The starting design was a nanobody set against a putative acetyltransferase from Gammaproteobacteria, which it met mainly through CDR1 and CDR3.

Target sequence: MVISIRRSQHEEGEELVAIWCRSVDATHDFLSAEYRAELEELVRSFLPEAPLWVAVNERDQPVGFMLLSGQHMDALFIDPDVRGCGVGRMLVEHALSMAPELTTNVNEQNEQAVGFYKKVGFKVTDALRWTIWGNRIRC

Starting nanobody sequence: QVQLQESGGGLVQAGGSLRLSCKASGIPLFHFLQTWYRQAPGKERELVALIDYHGTPKTVDSVKGRFTISRDNVQNTVYLEMNNLKPEDTAVYYCNAKSPLSPYDYWGQGTQVTVSS

Co-folded model of the target and the binder:
């Protein structure tokens, strides 16, 4: 599978919402049906216009995306079907090509996210704040 | 760690003004939905004003024209300017920040606003 990274396009908002839904449903089964529906509505209103970086397959179909605020990664979502294929690491590496370090916040109850960020090389620098430095991946 | 800290509350006479601040640390507010809520004693917490991830402000009808929400991305701070205050505006005011992509949100500890007759 060949993955490339590009900016999101307005027309693919529904595809990105689908990735969000599948990812959240796979990792957040504790959400009430009412709240889950409210979140999806908010996400559907946000994603078409959001300034995302999108990972795409060789058919230019989204398989993951991230949202950055400067050096902070606000969100990272990967299609569950391609999780473990290196898509998340490629998105993090793309962000590090633009900044010397990244920070993110991880809810410790999201065990899958905690595991991923540790595996990619993030370190705990504060109770919920995690950081990776670009120069540490050159080894 | 992520913290939201409200300030600027206090005691003011009816018709007066206050400016509340909500300073964030540990997260940039840039793409977050920020909402001011208030809770008077014995009442349910109610939304007062919000500013979305594009910077578009909205207020509820009861404070429309009197309250203004704004965001300073450089200072990582959200403001609530409250003018022509009335005794019914007396409450603890809470700042909330929520990413549109996450089921998790952040709350401040609140700041008291007391409007005397």

Residues are numbered sequentially along each chain, without an antibody numbering scheme. The binder's CDR1 lay across target strands bearing Leu67, Ser69, His72 and Asp74, while its CDR2 reached target Phe46 and Glu49. Its CDR3 placed Pro100 and Leu101 against a hydrophobic patch formed largely by helical target residues, including Leu42, Val43, Phe46 and Leu47. All structures were computed, and every statement about binding rests on a prediction for the interface rather than a measurement.

The first design combined P28L and L101M and was predicted to bind far more weakly than the start. Pro28 had rested on target Ser69 and His72, and Leu101 on target Val43, Phe46, Leu47, Leu67 and Ala75. The variant could not be placed reliably, so the cost of losing proline's rigidity could not be separated from that of losing leucine's branched shape.

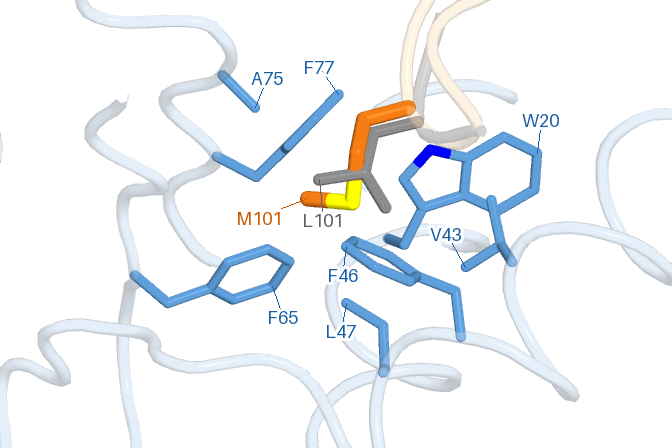
L101M near target Trp20, Val43, Phe46 and Leu47, with the old side chain gray, the new one orange and target residues blue. Only one of the repeated predictions is pictured each time, with dashes for its possible hydrogen bonds; the discussion ignores those that don't recur across predictions.

With P100A and Y104F, the modelled interaction became much weaker, and the binder's position was uncertain. Alanine shortened the surface that Pro100 had offered to target Leu42 and Phe46, while phenylalanine lacked the hydroxyl available to Tyr104 for its hydrogen bond with target His28. Either loss could have mattered.

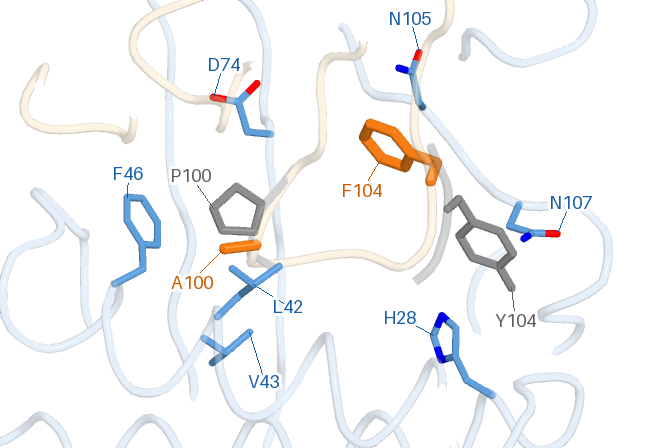
Y104F and P100A among target His28, Leu42, Phe46 and Asn107.

Y53F with P100W also weakened the modelled interaction sharply. Both original residues had touched target Phe46. Tryptophan is far bulkier than proline and may have crowded the helix, although no dependable pose was available to show this.

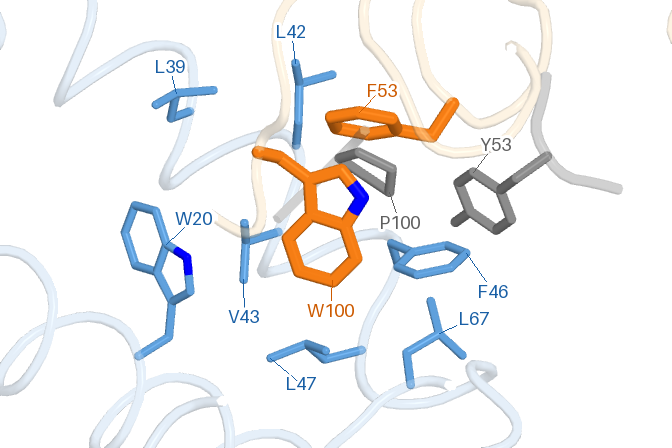
P100W and Y53F beside target Leu42, Val43 and Phe46.

The design carrying F32L alone was predicted to bind more tightly and became the best design so far. Phe32 had only grazed target Asp74, and leucine made no consistent contact. Elsewhere, the binder's Phe30 lost its packing on target Ser69, and its Leu101 drew away from target Leu67. These contacts did not explain the gain.

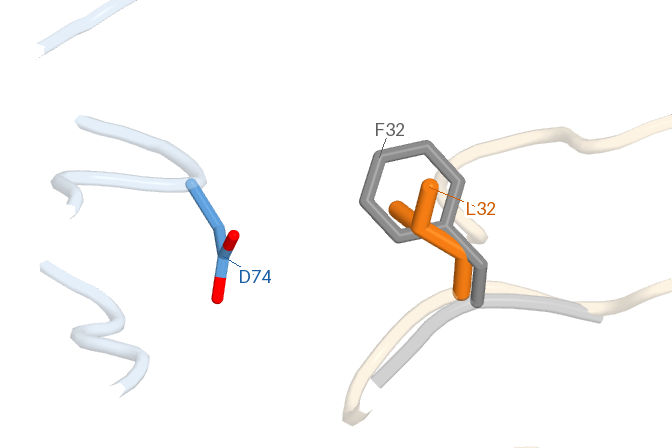
F32L next to target Asp74.

L32Y, made on that new background, left the modelled interaction far weaker. It returned an aromatic ring, now bearing a hydroxyl, to a position where leucine had stayed clear of the target. With no trustworthy placement of the binder, the cause remained unclear.

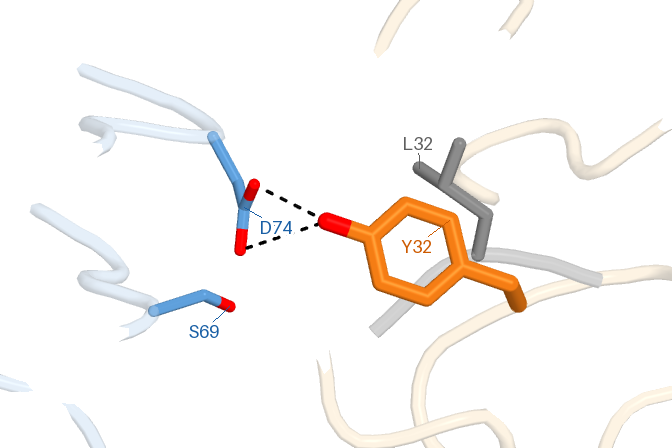
L32Y near target Ser69 and Asp74.

A design with P103G and Y106K was likewise predicted to bind much more weakly, and its pose was unresolved. Pro103 had packed against target His28 and Leu31, with its backbone hydrogen-bonded to target Tyr35, whereas Tyr106 had just brushed target Asn105. Glycine may have loosened CDR3, but the lysine could also have contributed.

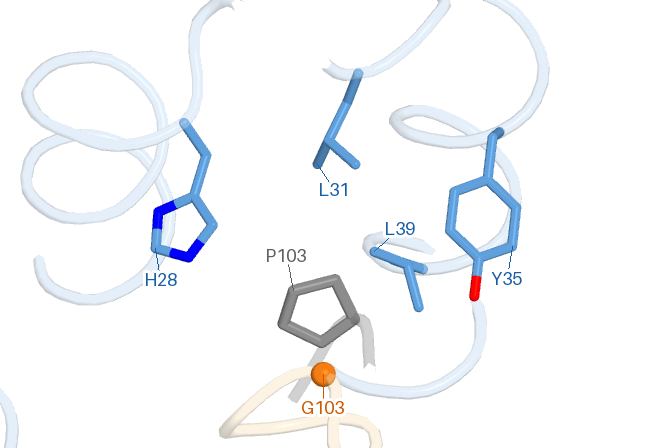
P103G with target His28, Leu31, Tyr35 and Leu39.

Pairing Y53F with P100V produced a large weakening of the modelled interaction and no convincing pose. Tyr53 had by now been hydrogen-bonding to the backbone of target Phe46, which phenylalanine cannot do. Valine retained the hydrophobic character of Pro100 but not the ring that constrains its backbone.

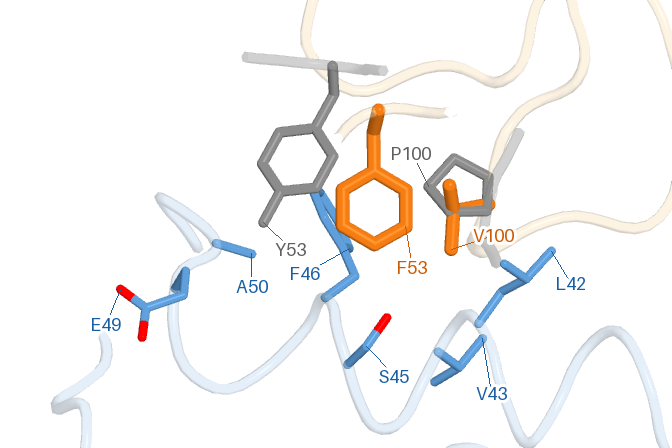
P100V and Y53F near target Leu42, Val43, Phe46 and Glu49.

P28Y by itself was predicted to bind far more weakly than the best design so far. A large aromatic side chain replaced the compact proline that had sat on target Ser69 and His72. The variant found no reliable position, suggesting that CDR1 could not accommodate the tyrosine in this sequence context.

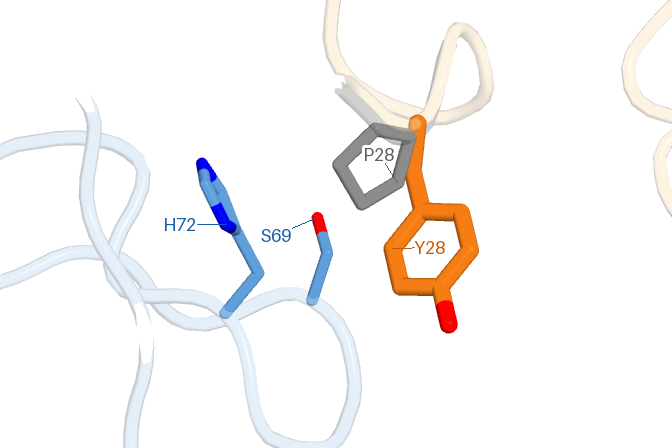
P28Y near target Ser69 and His72, with the variant laid onto the earlier design's pose.

When P103I and Y104S were introduced, the modelled interaction got weaker. Isoleucine preserved the packing on target His28 and Leu31 and added target Leu39, but the backbone hydrogen bond to target Tyr35 disappeared. Serine gave up the contacts of Tyr104 with target His28 and Asn107. These losses apparently outweighed the added packing, which included the return of binder Leu101 to target Leu67.

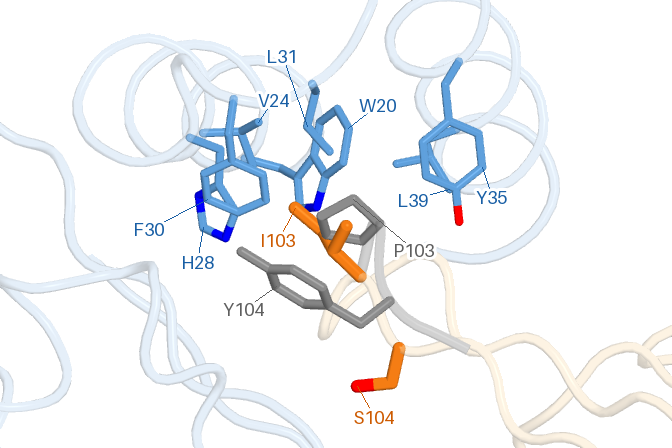
P103I and Y104S near target His28, Leu31, Tyr35 and Leu39.

Y53F together with S99N strengthened the modelled interaction, and both edits were carried forward. Phe53 still packed on target Phe46, though without the hydrogen bond. Where Ser99 had lacked a lasting contact, the longer Asn99 hydrogen-bonded to the backbone of target Asp74, and the binder's Lys98 came to rest on target Leu42. Neither edit could be credited alone, but the tolerance of Phe53 pointed to the loss of Pro100 as the likelier problem in the earlier pairings.

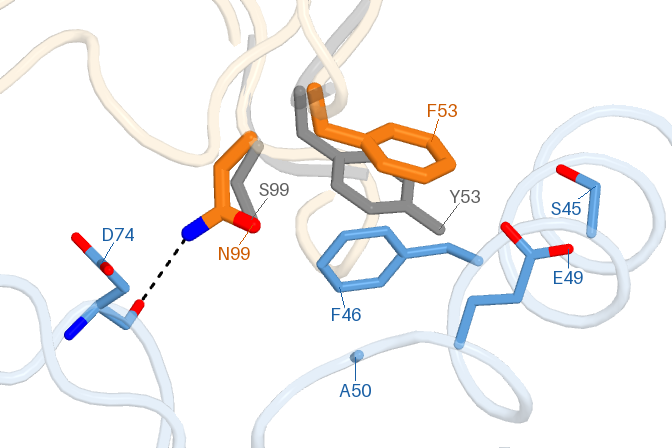
Y53F and S99N with target Phe46, Glu49 and Asp74.

The design with F30Y and H31Y was predicted to bind much more weakly and could not be positioned with confidence. The binder's Phe30 had scarcely reached target Ser69. Its His31, however, had packed on target Pro51, Leu67 and Ser69 and hydrogen-bonded to Ser69 and Asp74. Tyrosine cannot reproduce the geometry of histidine's ring nitrogens, making H31Y the more plausible cause.

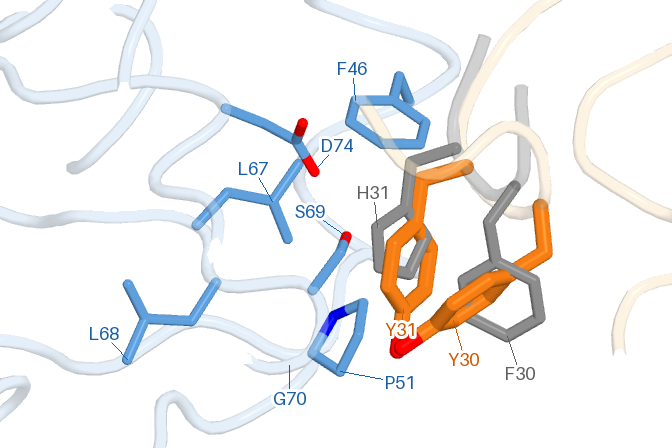
H31Y and F30Y near target Pro51, Leu67, Ser69 and Asp74.

After P100R and Y106S, the modelled interaction was again far weaker, with no credible pose. Arginine brought a charge to the position facing hydrophobic target Leu42 and Phe46, and serine removed the ring that had skimmed target Asn105. Small, branched, aromatic and charged replacements for Pro100 had now all fared badly, though always alongside another edit.

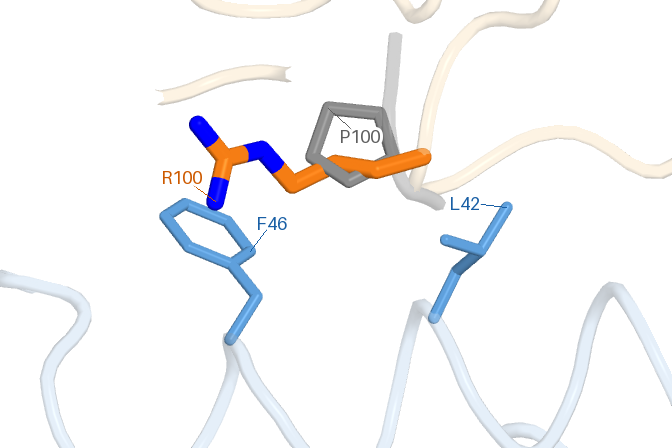
P100R beside target Leu42 and Phe46.

Combining P28Y and L32Y gave a design predicted to bind more tightly, which became the best design so far. The binder shifted on the target. Tyr28 left target His72, packed on Ser69 and Gly70, and formed hydrogen bonds from its backbone to Ser69 and from its side chain to the Gly70 backbone. Tyr32 packed on and hydrogen-bonded to target Asp74, unlike the leucine before it. The binder's Val2 and Tyr106 engaged target His72, and its Tyr104 met target Asn105, while its His31 stopped packing on target Ser69 and its Pro103 lost the bond to target Tyr35. Each tyrosine had been damaging alone, so they may have needed each other to support the new pose, although Phe53 and Asn99 had also been added since those tests.

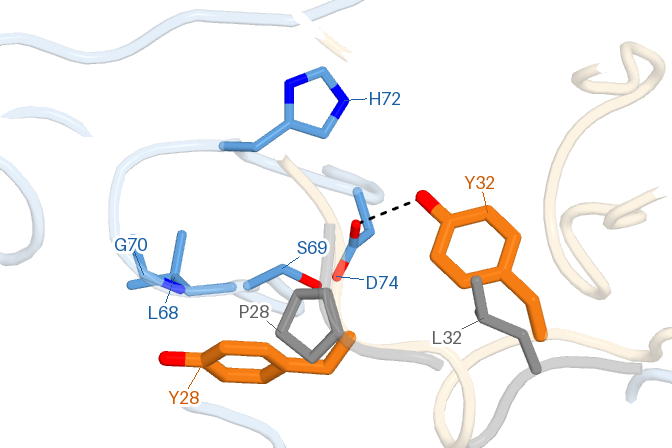
P28Y and L32Y near target Ser69, Gly70, His72 and Asp74, with the old binder laid onto the new pose.

Y28F and Y104F left the modelled interaction essentially unchanged and were not retained. Phe28 kept the packing and the backbone hydrogen bond to target Ser69, losing only the bond to target Gly70. Phe104 stayed on target Asn105 and also touched target Leu128. In this pose the rings seemed to matter more than their hydroxyls, unless opposing effects had cancelled.

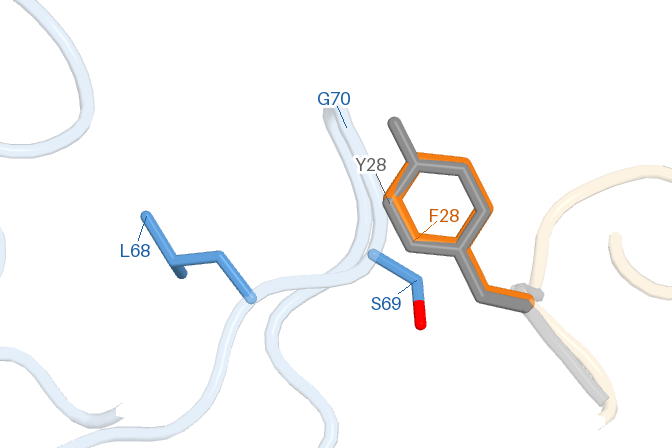
Y28F beside target Leu68, Ser69 and Gly70.

With I27L and S102D, the binder was predicted to bind far more weakly. Leu27 lost the packing of Ile27 on target His72. Ser102 had lightly touched target Leu39 and Phe77, and aspartate only grazed Leu39, adding a charge with no evident partner. The pose moved and recovered some starting contacts, including binder Tyr104 with target His28, but binder Val2 left target His72 and binder Tyr28 lost its hydrogen bonds to target Ser69 and Gly70.

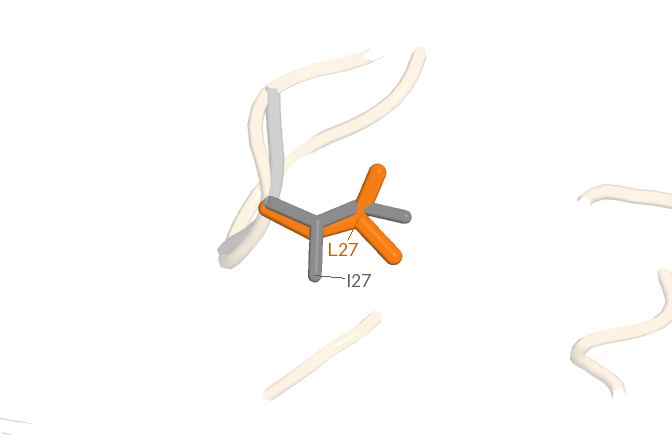
I27L, with the old binder laid onto the new pose and no target residue close enough to be drawn.

K98F and S102N made the modelled interaction stronger and were both kept. Phe98 packed on target Leu39, offering an uncharged ring where lysine had leaned on Leu42. Asn102 hydrogen-bonded to the backbones of target Asp74 and Asn105, while the binder's Asn99 released Asp74. Nearby, Pro100 exchanged target Phe46 for Val43, and Leu101 traded its backbone hydrogen bond to target Trp20 for packing on Trp20 and Phe65. The pair appeared to seat CDR3 better, but their separate contributions were unknown.

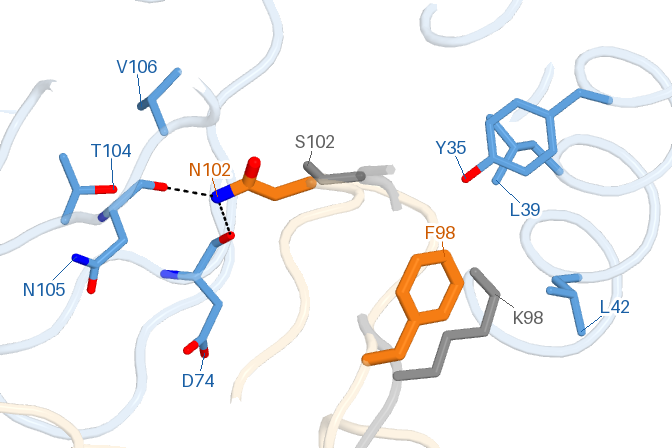
S102N and K98F with target Leu39, Leu42, Asp74 and Asn105.

I27S on its own weakened the modelled interaction. The small, polar serine lost the contact with target His72, as did the binder's Val2. Tyr28 lost its backbone hydrogen bond to target Ser69, and Tyr32 its packing on target Asp74. Added CDR1 packing on target Pro51, Ser69 and Gly70 did not compensate. Since leucine had also lost His72, isoleucine's particular shape probably helped hold this loop in place.

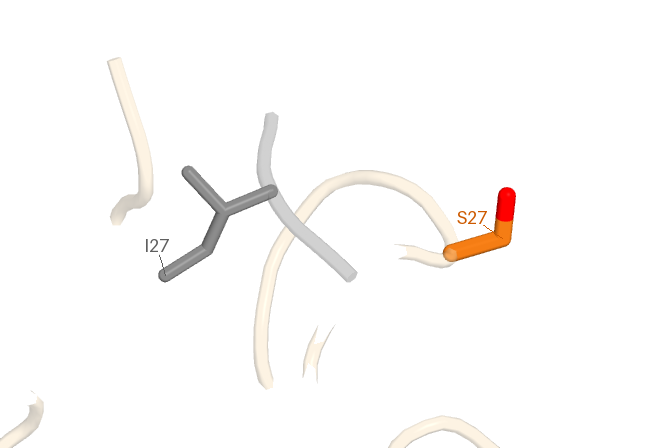
I27S, with the old binder laid onto the new pose and no target residue near enough to appear.

The best design overall was the one that introduced K98F and S102N. It also carried P28Y, F32Y (by way of leucine), Y53F and S99N. It had a confidently modelled interface and was predicted to bind far more tightly than the start.

Final nanobody sequence: QVQLQESGGGLVQAGGSLRLSCKASGIYLFHYLQTWYRQAPGKERELVALIDFHGTPKTVDSVKGRFTISRDNVQNTVYLEMNNLKPEDTAVYYCNAFNPLNPYDYWGQGTQVTVSS

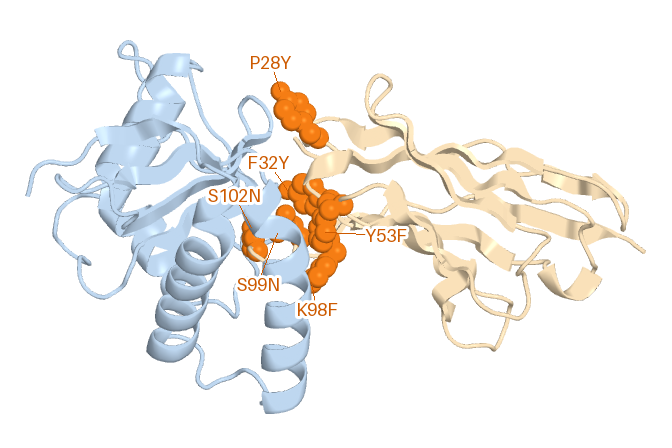
The whole final complex, with the target pale blue, the binder pale orange and side chains that differ from the start as orange spheres.

Taken together, the predictions favored a binder with hydrophobic side chains toward the target's helices and hydrogen-bonding groups toward its strands and adjoining loops. On the helical side, binder Phe98 covered target Leu39, Pro100 met Leu42 and Val43, Phe53 rested on Phe46, and Leu101 sat among Trp20, Val43, Phe46, Leu47, Phe65 and Ala75. Along the strands, they favored binder Ile27 against target His72, an aromatic ring at position 28 over target Ser69, and His31 with Tyr32 to engage target Asp74. A neutral amide at binder position 102 suited the exposed target backbone at Asp74 and Asn105, with binder rings at 104 and 106 packed against Asn105.

The predictions argued against replacing the binder's Ile27 and, on the evidence of paired edits only, against changing its His31, Pro100, Leu101 or Pro103, removing the rings at 104 and 106, or placing an acid at 102. The tyrosines at binder positions 28 and 32 were favored when introduced together, and never when introduced singly.